# Minibinder variants against a SUI1 domain-containing protein

The target was a SUI1 domain-containing protein.

Target sequence: MSDFDAQTPSAYDPFADANAEDSGAGTKDYVHIRIQQRNGRKSLTTVQGLKKEFSYNKILKDLKKEFCCNGTVVQDPELGQVIQLQGDQRKNVSTFLVQAGIVKKESIKIHGF

Starting minibinder: PDYGRMSDAEVMRDLDRLIRNVGRPARRQRLAEARAAFRYLASEATKRRLRRALARAVRHIERRQ

The two are predicted to dock like this:
Amino acid sequence: MSDFDAQTPSAYDPFADANAEDSGAGTKDYVHIRIQQRNGRKSLTTVQGLKKEFSYNKILKDLKKEFCCNGTVVQDPELGQVIQLQGDQRKNVSTFLVQAGIVKKESIKIHGF
Amino acid sequence: PDYGRMSDAEVMRDLDRLIRNVGRPARRQRLAEARAAFRYLASEATKRRLRRALARAVRHIERRQ
């Protein structure tokens, strides 16, 4: 049986994650939200694991505007791109990412406090 | 709706309409994820694939109503 239809509507559908068990590679990818705190009150929130297809700079721009904070995207040799935000923005970022539809609630891990 | 011929802004507006009108939380979440994709994806080729998947999903939703 030969298949000439290059646009065969086979199972790849970015909307087909309702059952949560269908990641085809068998790998669960989490977005990790962490806090780094050093002596006193200077804190840094990091966000790791966003999909690489996303523009991290565009996401960062919106986060800075929404939280009125400084931030940057850094390149980590093992983790890839990581968003850094000044202050403890863990709750703000998790809420924003879920409400914006960037990450599913069950795919976020908030670390620290 | 023909998402393949709509601008990104038009797609975003239709997604907002659907999100307001869909009652099931899982469908709303998937539509919100599509809206995020149109705002934040860097690749136009990936957005084109998303438009096709979105058209399929919306057709399915409307068929069940």

All structures and all changes in binding described here were computed, and none was checked by experiment.

## Helix 2 along the target surface

Glycine in place of the binder's Ala36 left predicted affinity about where it was. In helix 2 of the starting design, which was the first template, the alanine rested against the target's Gly101 and Ile102. Glycine only grazed target Ala100, while binder Arg39 gained packing against target Lys58, which may have offset the missing methyl group. Alanine was retained.

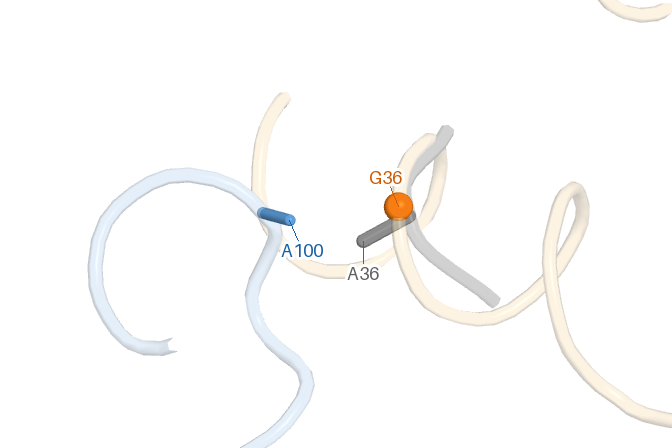
Glycine in place of Ala36 near target Ala100, with the old side chain gray, the new residue orange and the target's residues blue. Throughout, dashed lines are the polar contacts of just the one model drawn; the text goes by what most predictions agree on, which may be fewer bonds.

With leucine in place of Arg30, the binder performed much like the template in silico. The arginine, also in helix 2, had lain against target Phe15, whereas leucine found no lasting partner and the pose moved. That arginine contact therefore seemed dispensable, though the mutation was not adopted.

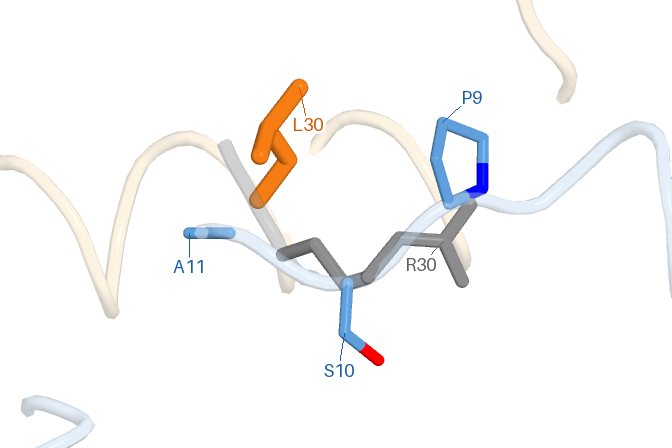
Leucine in place of Arg30, with target Pro9, Ser10 and Ala11.

Glutamate in place of Arg30 also made little difference to predicted binding. The binder shifted, and its positions 30, 54 and 57 all came away from target Phe15. Target Lys58 lost its backbone hydrogen bond with binder Arg39 and came close to the like charge of binder Lys47. The contacts did not explain why these changes cost so little, and the template stayed as it was.

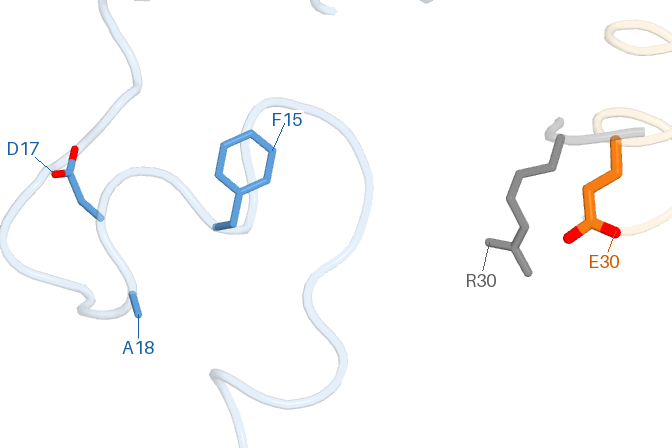
Glutamate in place of Arg30, with target Phe15, Asp17 and Ala18.

## Position 40 and the target surface around Asp62

Methionine in place of Tyr40 was predicted to bind far worse. At the end of helix 2, the tyrosine had nestled among the target's Phe54, Lys58, Ile59, Asp62 and Ile102, hydrogen bonding to Asp62 and, backbone to backbone, to Ser55. The variant could not be placed reliably on the target. Methionine is hydrophobic but has neither a flat ring nor a hydroxyl, so nonpolar character alone was probably insufficient.

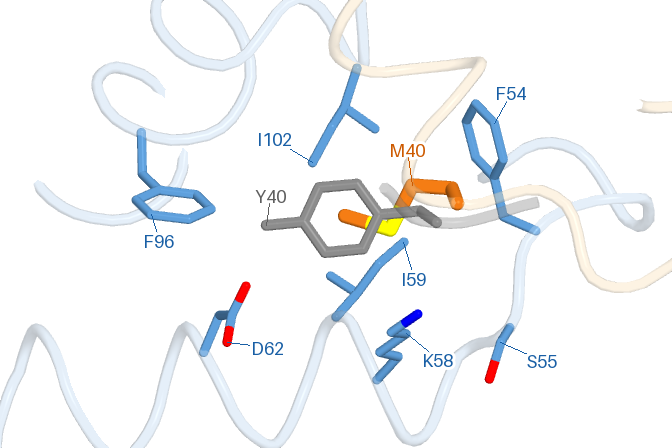
Methionine in place of Tyr40, laid onto the template's pose among target Phe54, Lys58, Ile59, Asp62 and Ile102.

A variant with aspartate in place of Glu33, lysine in place of Tyr40 and arginine in place of Ala53 was a much poorer predicted binder. In the template, Glu33 had touched target Lys104, and Ala53 in helix 3 had met target Pro14 and Phe15. No dependable pose emerged. Putting a charge into the tyrosine's largely hydrophobic site, beside target Lys58, was a plausible cause, but the three mutations could not be separated.

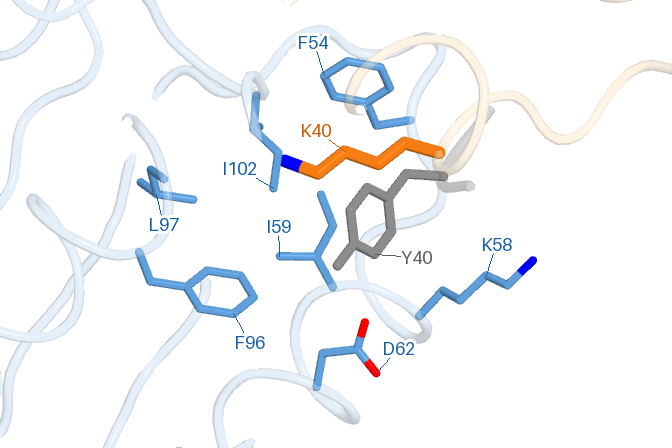
Lysine in place of Tyr40, laid onto the template's pose near target Phe54, Lys58, Asp62 and Ile102.

Tryptophan in place of Tyr40 was expected to reduce affinity. The drop was smaller than with methionine, although the pose was again uncertain. An aromatic ring may have partly suited the surface around target Phe54 and Ile102, but the indole is bulkier and cannot offer Asp62 a hydrogen bond in the same geometry. The starting design remained the template.

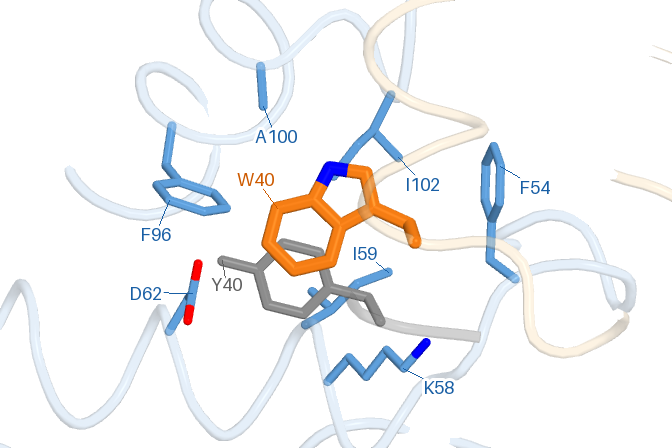
Tryptophan in place of Tyr40, with target Phe54, Ile59, Asp62, Phe96 and Ile102.

## Helix 2 and its flanking loops

Tryptophan in place of Ala34 was predicted to bind about as well as the template. The alanine had sat against target Phe15, while the much larger ring only brushed target Tyr12 and Pro14. In the altered pose, binder Arg30 and Leu54 also left Phe15. The complex apparently accommodated the bulk by rearranging, with no net benefit, and alanine was kept.

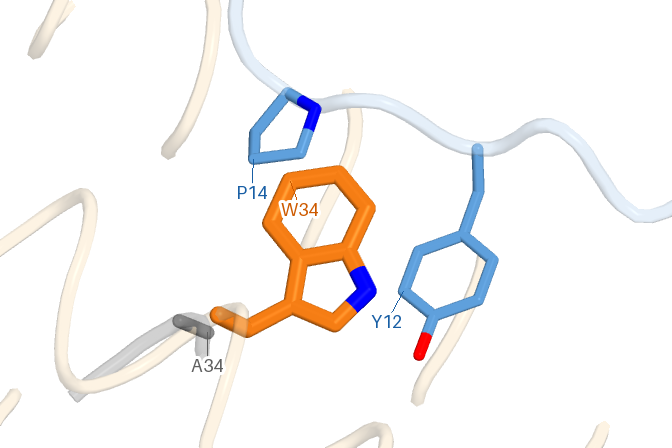
Tryptophan in place of Ala34, beside target Tyr12 and Pro14.

With alanine in place of Leu41, predicted affinity rose. The leucine, in the loop after helix 2, had leaned on target Glu53 and Phe54. Alanine instead made a backbone hydrogen bond to target Lys58, and binder Arg39 lost its own. As the pose moved, binder Arg24 formed a salt bridge with target Asp3, although binder Lys47 approached the like-charged Lys58. A smaller side chain may have let the loop settle more favorably. This variant became the template.

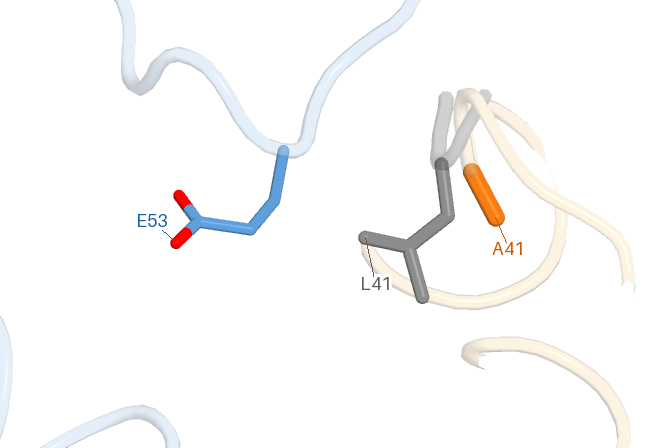
Alanine in place of Leu41, beside target Glu53.

Asparagine in place of Ala32, valine in place of Ala34 and leucine in place of Tyr40 together underperformed the new template by a wide margin in silico. Ala32 had only skimmed target Ala100 and Gly101, and Ala34 had contacted target Phe15. The variant had no trustworthy pose. Leucine lacks the tyrosine's ring and its hydrogen bond to target Asp62, which fitted the earlier results at this position, though the other mutations may have contributed.

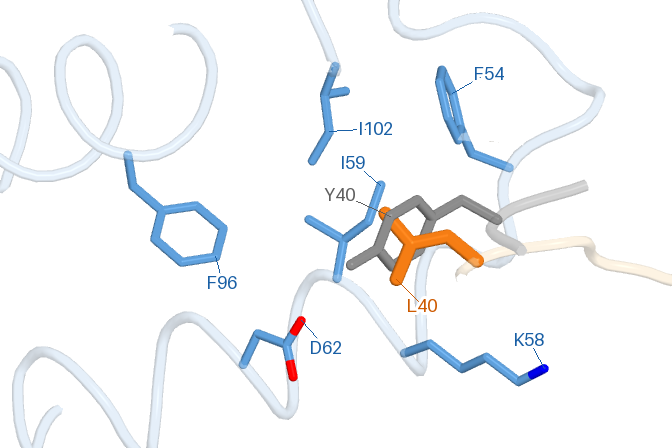
Leucine in place of Tyr40, with target Phe54, Lys58, Ile59, Asp62 and Ile102.

Glutamate in place of Arg27, alanine in place of Tyr40 and leucine in place of Ile61 were together expected to reduce affinity sharply. Binder Arg27 and Ile61 had both rested on target Phe4, and the modelling gave no clear placement for their replacements. Alanine would leave most of the tyrosine's site empty, a likely explanation that this combination could not isolate. The template was unchanged.

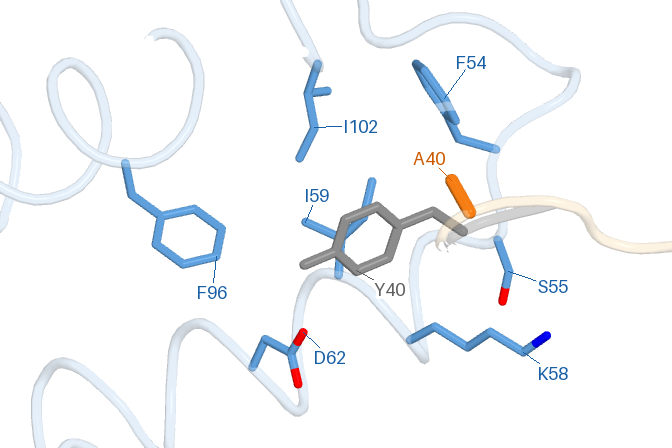
Alanine in place of Tyr40, laid onto the template's pose among target Phe54, Ser55, Ile59, Asp62 and Ile102.

With arginine in place of Val22, aspartate in place of Arg27 and arginine in place of Glu33, predicted affinity held roughly level. Loop position 22 made no persistent contact before or after, and position 27 lost target Phe4. Glu33 had lightly touched target Gly101 and Lys104, whereas Arg33 lay against Lys104 despite their like charges. The pose shifted and binder Arg24 lost its salt bridge to target Asp3, suggesting some tolerance among these charged residues. The mutations were not carried forward.

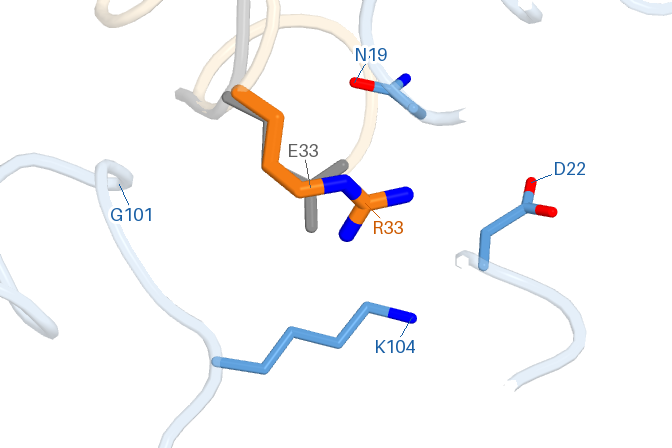
Arginine in place of Glu33, with target Asn19, Asp22, Gly101 and Lys104.

## Helices 2 and 3 against the target's N-terminal segment

Phenylalanine in place of Arg64 gave a better predicted binder. Near the end of helix 3, the arginine had made only glancing contact with target Phe4 and Gln7, and the phenylalanine merely grazed target Asp5. Elsewhere, binder Arg30 and Ala57 gained packing against Phe4 and binder His60 hydrogen bonded to Asp5, while binder Arg24 let go of target Asp3. The benefit was therefore probably indirect, arising from how this target segment lay along the helices. The variant became the template.

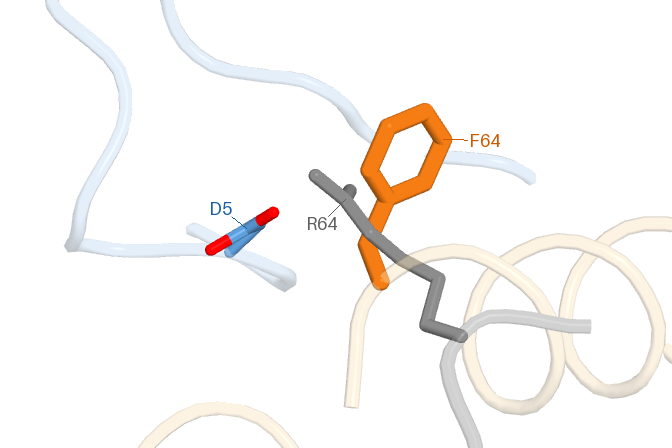
Phenylalanine in place of Arg64, near target Asp5.

The combination of glycine in place of Ala37, methionine in place of Ala53 and glutamate in place of Arg56 was predicted to bind worse. Position 37 still just reached target Phe54, and position 53 still met target Phe15. Arg56, however, had lain against target Pro14, hydrogen bonded to its backbone and formed a salt bridge with target Asp17, and glutamate kept none of this in the shifted pose. Charge reversal near Asp17 may have hurt, as may a helix-loosening glycine or the larger methionine. The variant was set aside.

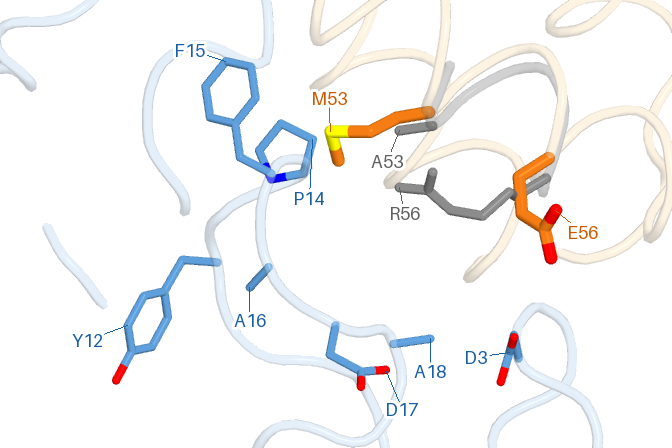
Glutamate in place of Arg56 and methionine in place of Ala53, with target Pro14, Phe15 and Asp17.

Isoleucine in place of Ala34 underperformed the template in silico. Unlike the alanine, it made no consistent contact with target Phe15. That ring also left binder Arg30 and Leu31 and met binder Ala37, Thr46 and Leu50, while Arg30 lost a salt bridge to target Asp13. In this background the branched side chain seemed to displace Phe15 without adequate compensation, and the template kept its alanine.

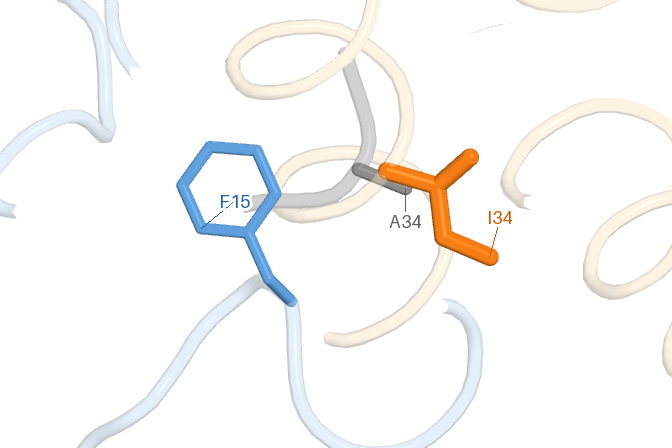
Isoleucine in place of Ala34, with target Phe15.

With leucine in place of Ala53, predicted affinity fell. The alanine had touched target Phe15, but leucine lay against target Asp17, a poor partner for a nonpolar side chain. The pose changed, bringing binder Ile61 onto Phe15 but taking binder Arg27 and Arg30 off target Phe4 and breaking a salt bridge between binder Arg24 and target Asp5. Position 53 appeared to suit a small residue, and alanine stayed.

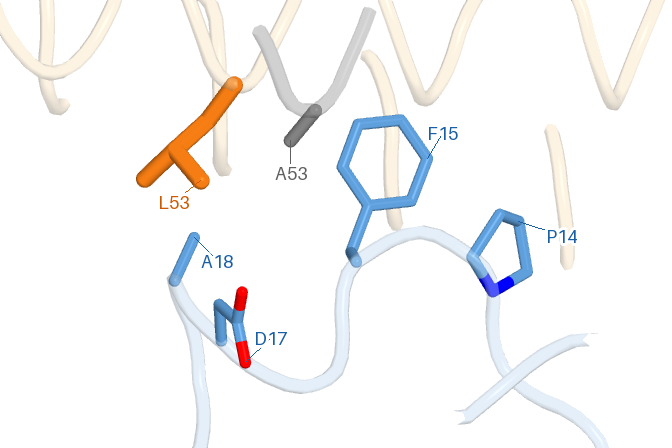
Leucine in place of Ala53, with target Pro14, Phe15, Asp17 and Ala18.

Glutamine in place of Phe64 was expected to leave affinity essentially unchanged. It hydrogen bonded to target Asp5, which the phenylalanine had scarcely reached. Since a polar amide served as well as an aromatic ring, the earlier gain may have owed more to removing arginine than to adding phenylalanine. The template kept Phe64.

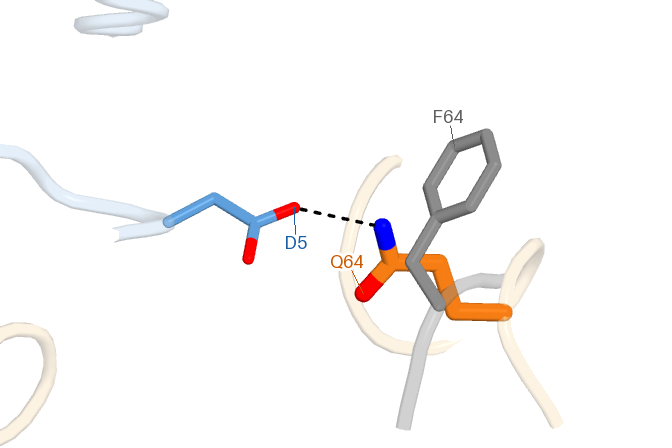
Glutamine in place of Phe64, beside target Asp5.

Isoleucine in place of Arg56 made a poorer predicted binder. It preserved packing against target Pro14 but could supply neither the hydrogen bond to that residue's backbone nor the salt bridge to target Asp17. Binder Arg30, Ala57 and Ile61 also lost target Phe4. This single mutation suggested that the arginine's charged, hydrogen-bonding tip mattered in this template, consistent with the glutamate variant, and Arg56 was retained.

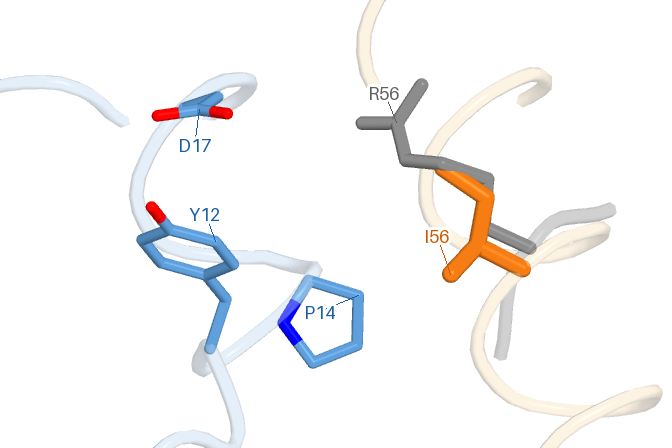
Isoleucine in place of Arg56, with target Tyr12, Pro14 and Asp17.

Methionine in place of Gln29, glycine in place of Ala34 and arginine in place of Ala53 were jointly expected to reduce affinity. Position 29 had no stable target partner in either form, while positions 34 and 53 both lost target Phe15. Arg53 did form a salt bridge with target Asp17, but the binder shifted and gave up contacts with target Phe4 and Asp5, much as it had with Leu53. The new ion pair apparently did not repay those losses, though no single mutation could be blamed. None was kept.

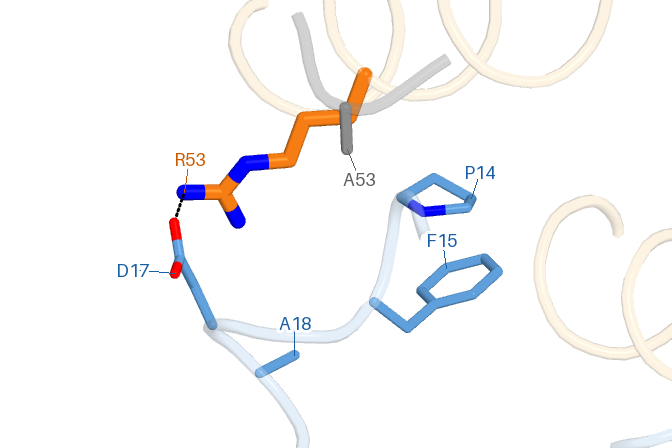
Arginine in place of Ala53, with target Pro14, Phe15, Asp17 and Ala18.

A variant with asparagine in place of Arg27, isoleucine in place of Ala34 and valine in place of Leu50 outperformed the template in silico. Asn27 only brushed target Asp3 and Phe4, where arginine had rested on Phe4. Position 34 moved from target Phe15 to Tyr12, and position 50 from target Ala18 to Phe15. In the new pose, binder Ala37 gained target Pro14 and Phe15, binder Arg30 exchanged Phe15 for Tyr12, and salt bridges to target Asp5 and Asp13 were lost.

Because Ile34 alone had lowered predicted affinity, the result evidently depended on one or both accompanying mutations. The smaller valine may have made room for Phe15 while Ile34 engaged Tyr12, but no variant tested that separately. All three mutations were carried forward.

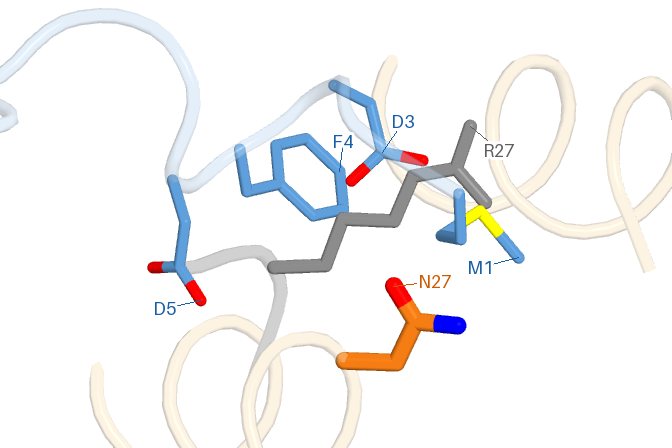
Asparagine in place of Arg27, with target Met1, Asp3, Phe4 and Asp5.

## The interface as a whole

That last variant was the best of the series. It differed from the start in carrying Asn27, Ile34, Ala41, Val50 and Phe64, and it was predicted to bind far better, with a confidently modelled interface.

Final sequence: PDYGRMSDAEVMRDLDRLIRNVGRPANRQRLAEIRAAFRYAASEATKRRVRRALARAVRHIERFQ

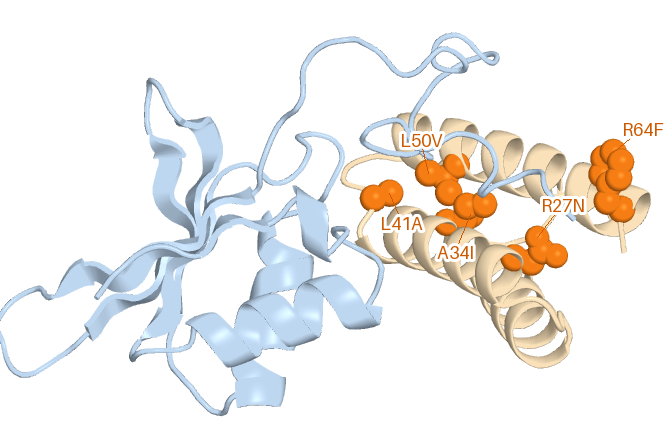
The whole final complex, with the target pale blue, the binder pale orange and the side chains that differ from the start as orange spheres.

Above all, the predictions favored tyrosine at binder position 40, with its ring among target Phe54, Lys58, Ile59 and Ile102 and a hydrogen bond to Asp62. Every variant that replaced it was a poorer predicted binder. Around it in the final model, binder Arg39 paired with target Asp62, binder Glu33 paired with target Lys104, and binder Ala42 bonded to the backbone of target Glu53. Alanine was preferred to leucine at loop position 41.

Along the target's N-terminal segment, the predictions favored mostly small or medium nonpolar side chains: binder Ala37, Val50 and Ala53 against target Pro14 and Phe15, binder Ile61 against target Phe4, and binder Ile34 against target Tyr12, this last only in company with Asn27 and Val50. Positive charge near target Asp17 also seemed useful. The binder supplied it through Arg56 in the preceding template and through Arg52 in the final pose. At binder position 64, phenylalanine or glutamine was preferable to arginine, while positions 30 and 36 tolerated the mutations tried in the starting design.

The predictions argued against replacing the binder's Tyr40, enlarging its Ala53, removing the positive charge of its Arg56 or introducing Ile34 alone. Since the target's N-terminal contacts rearranged readily between models, they also favored judging mutations around target Phe15 in combination.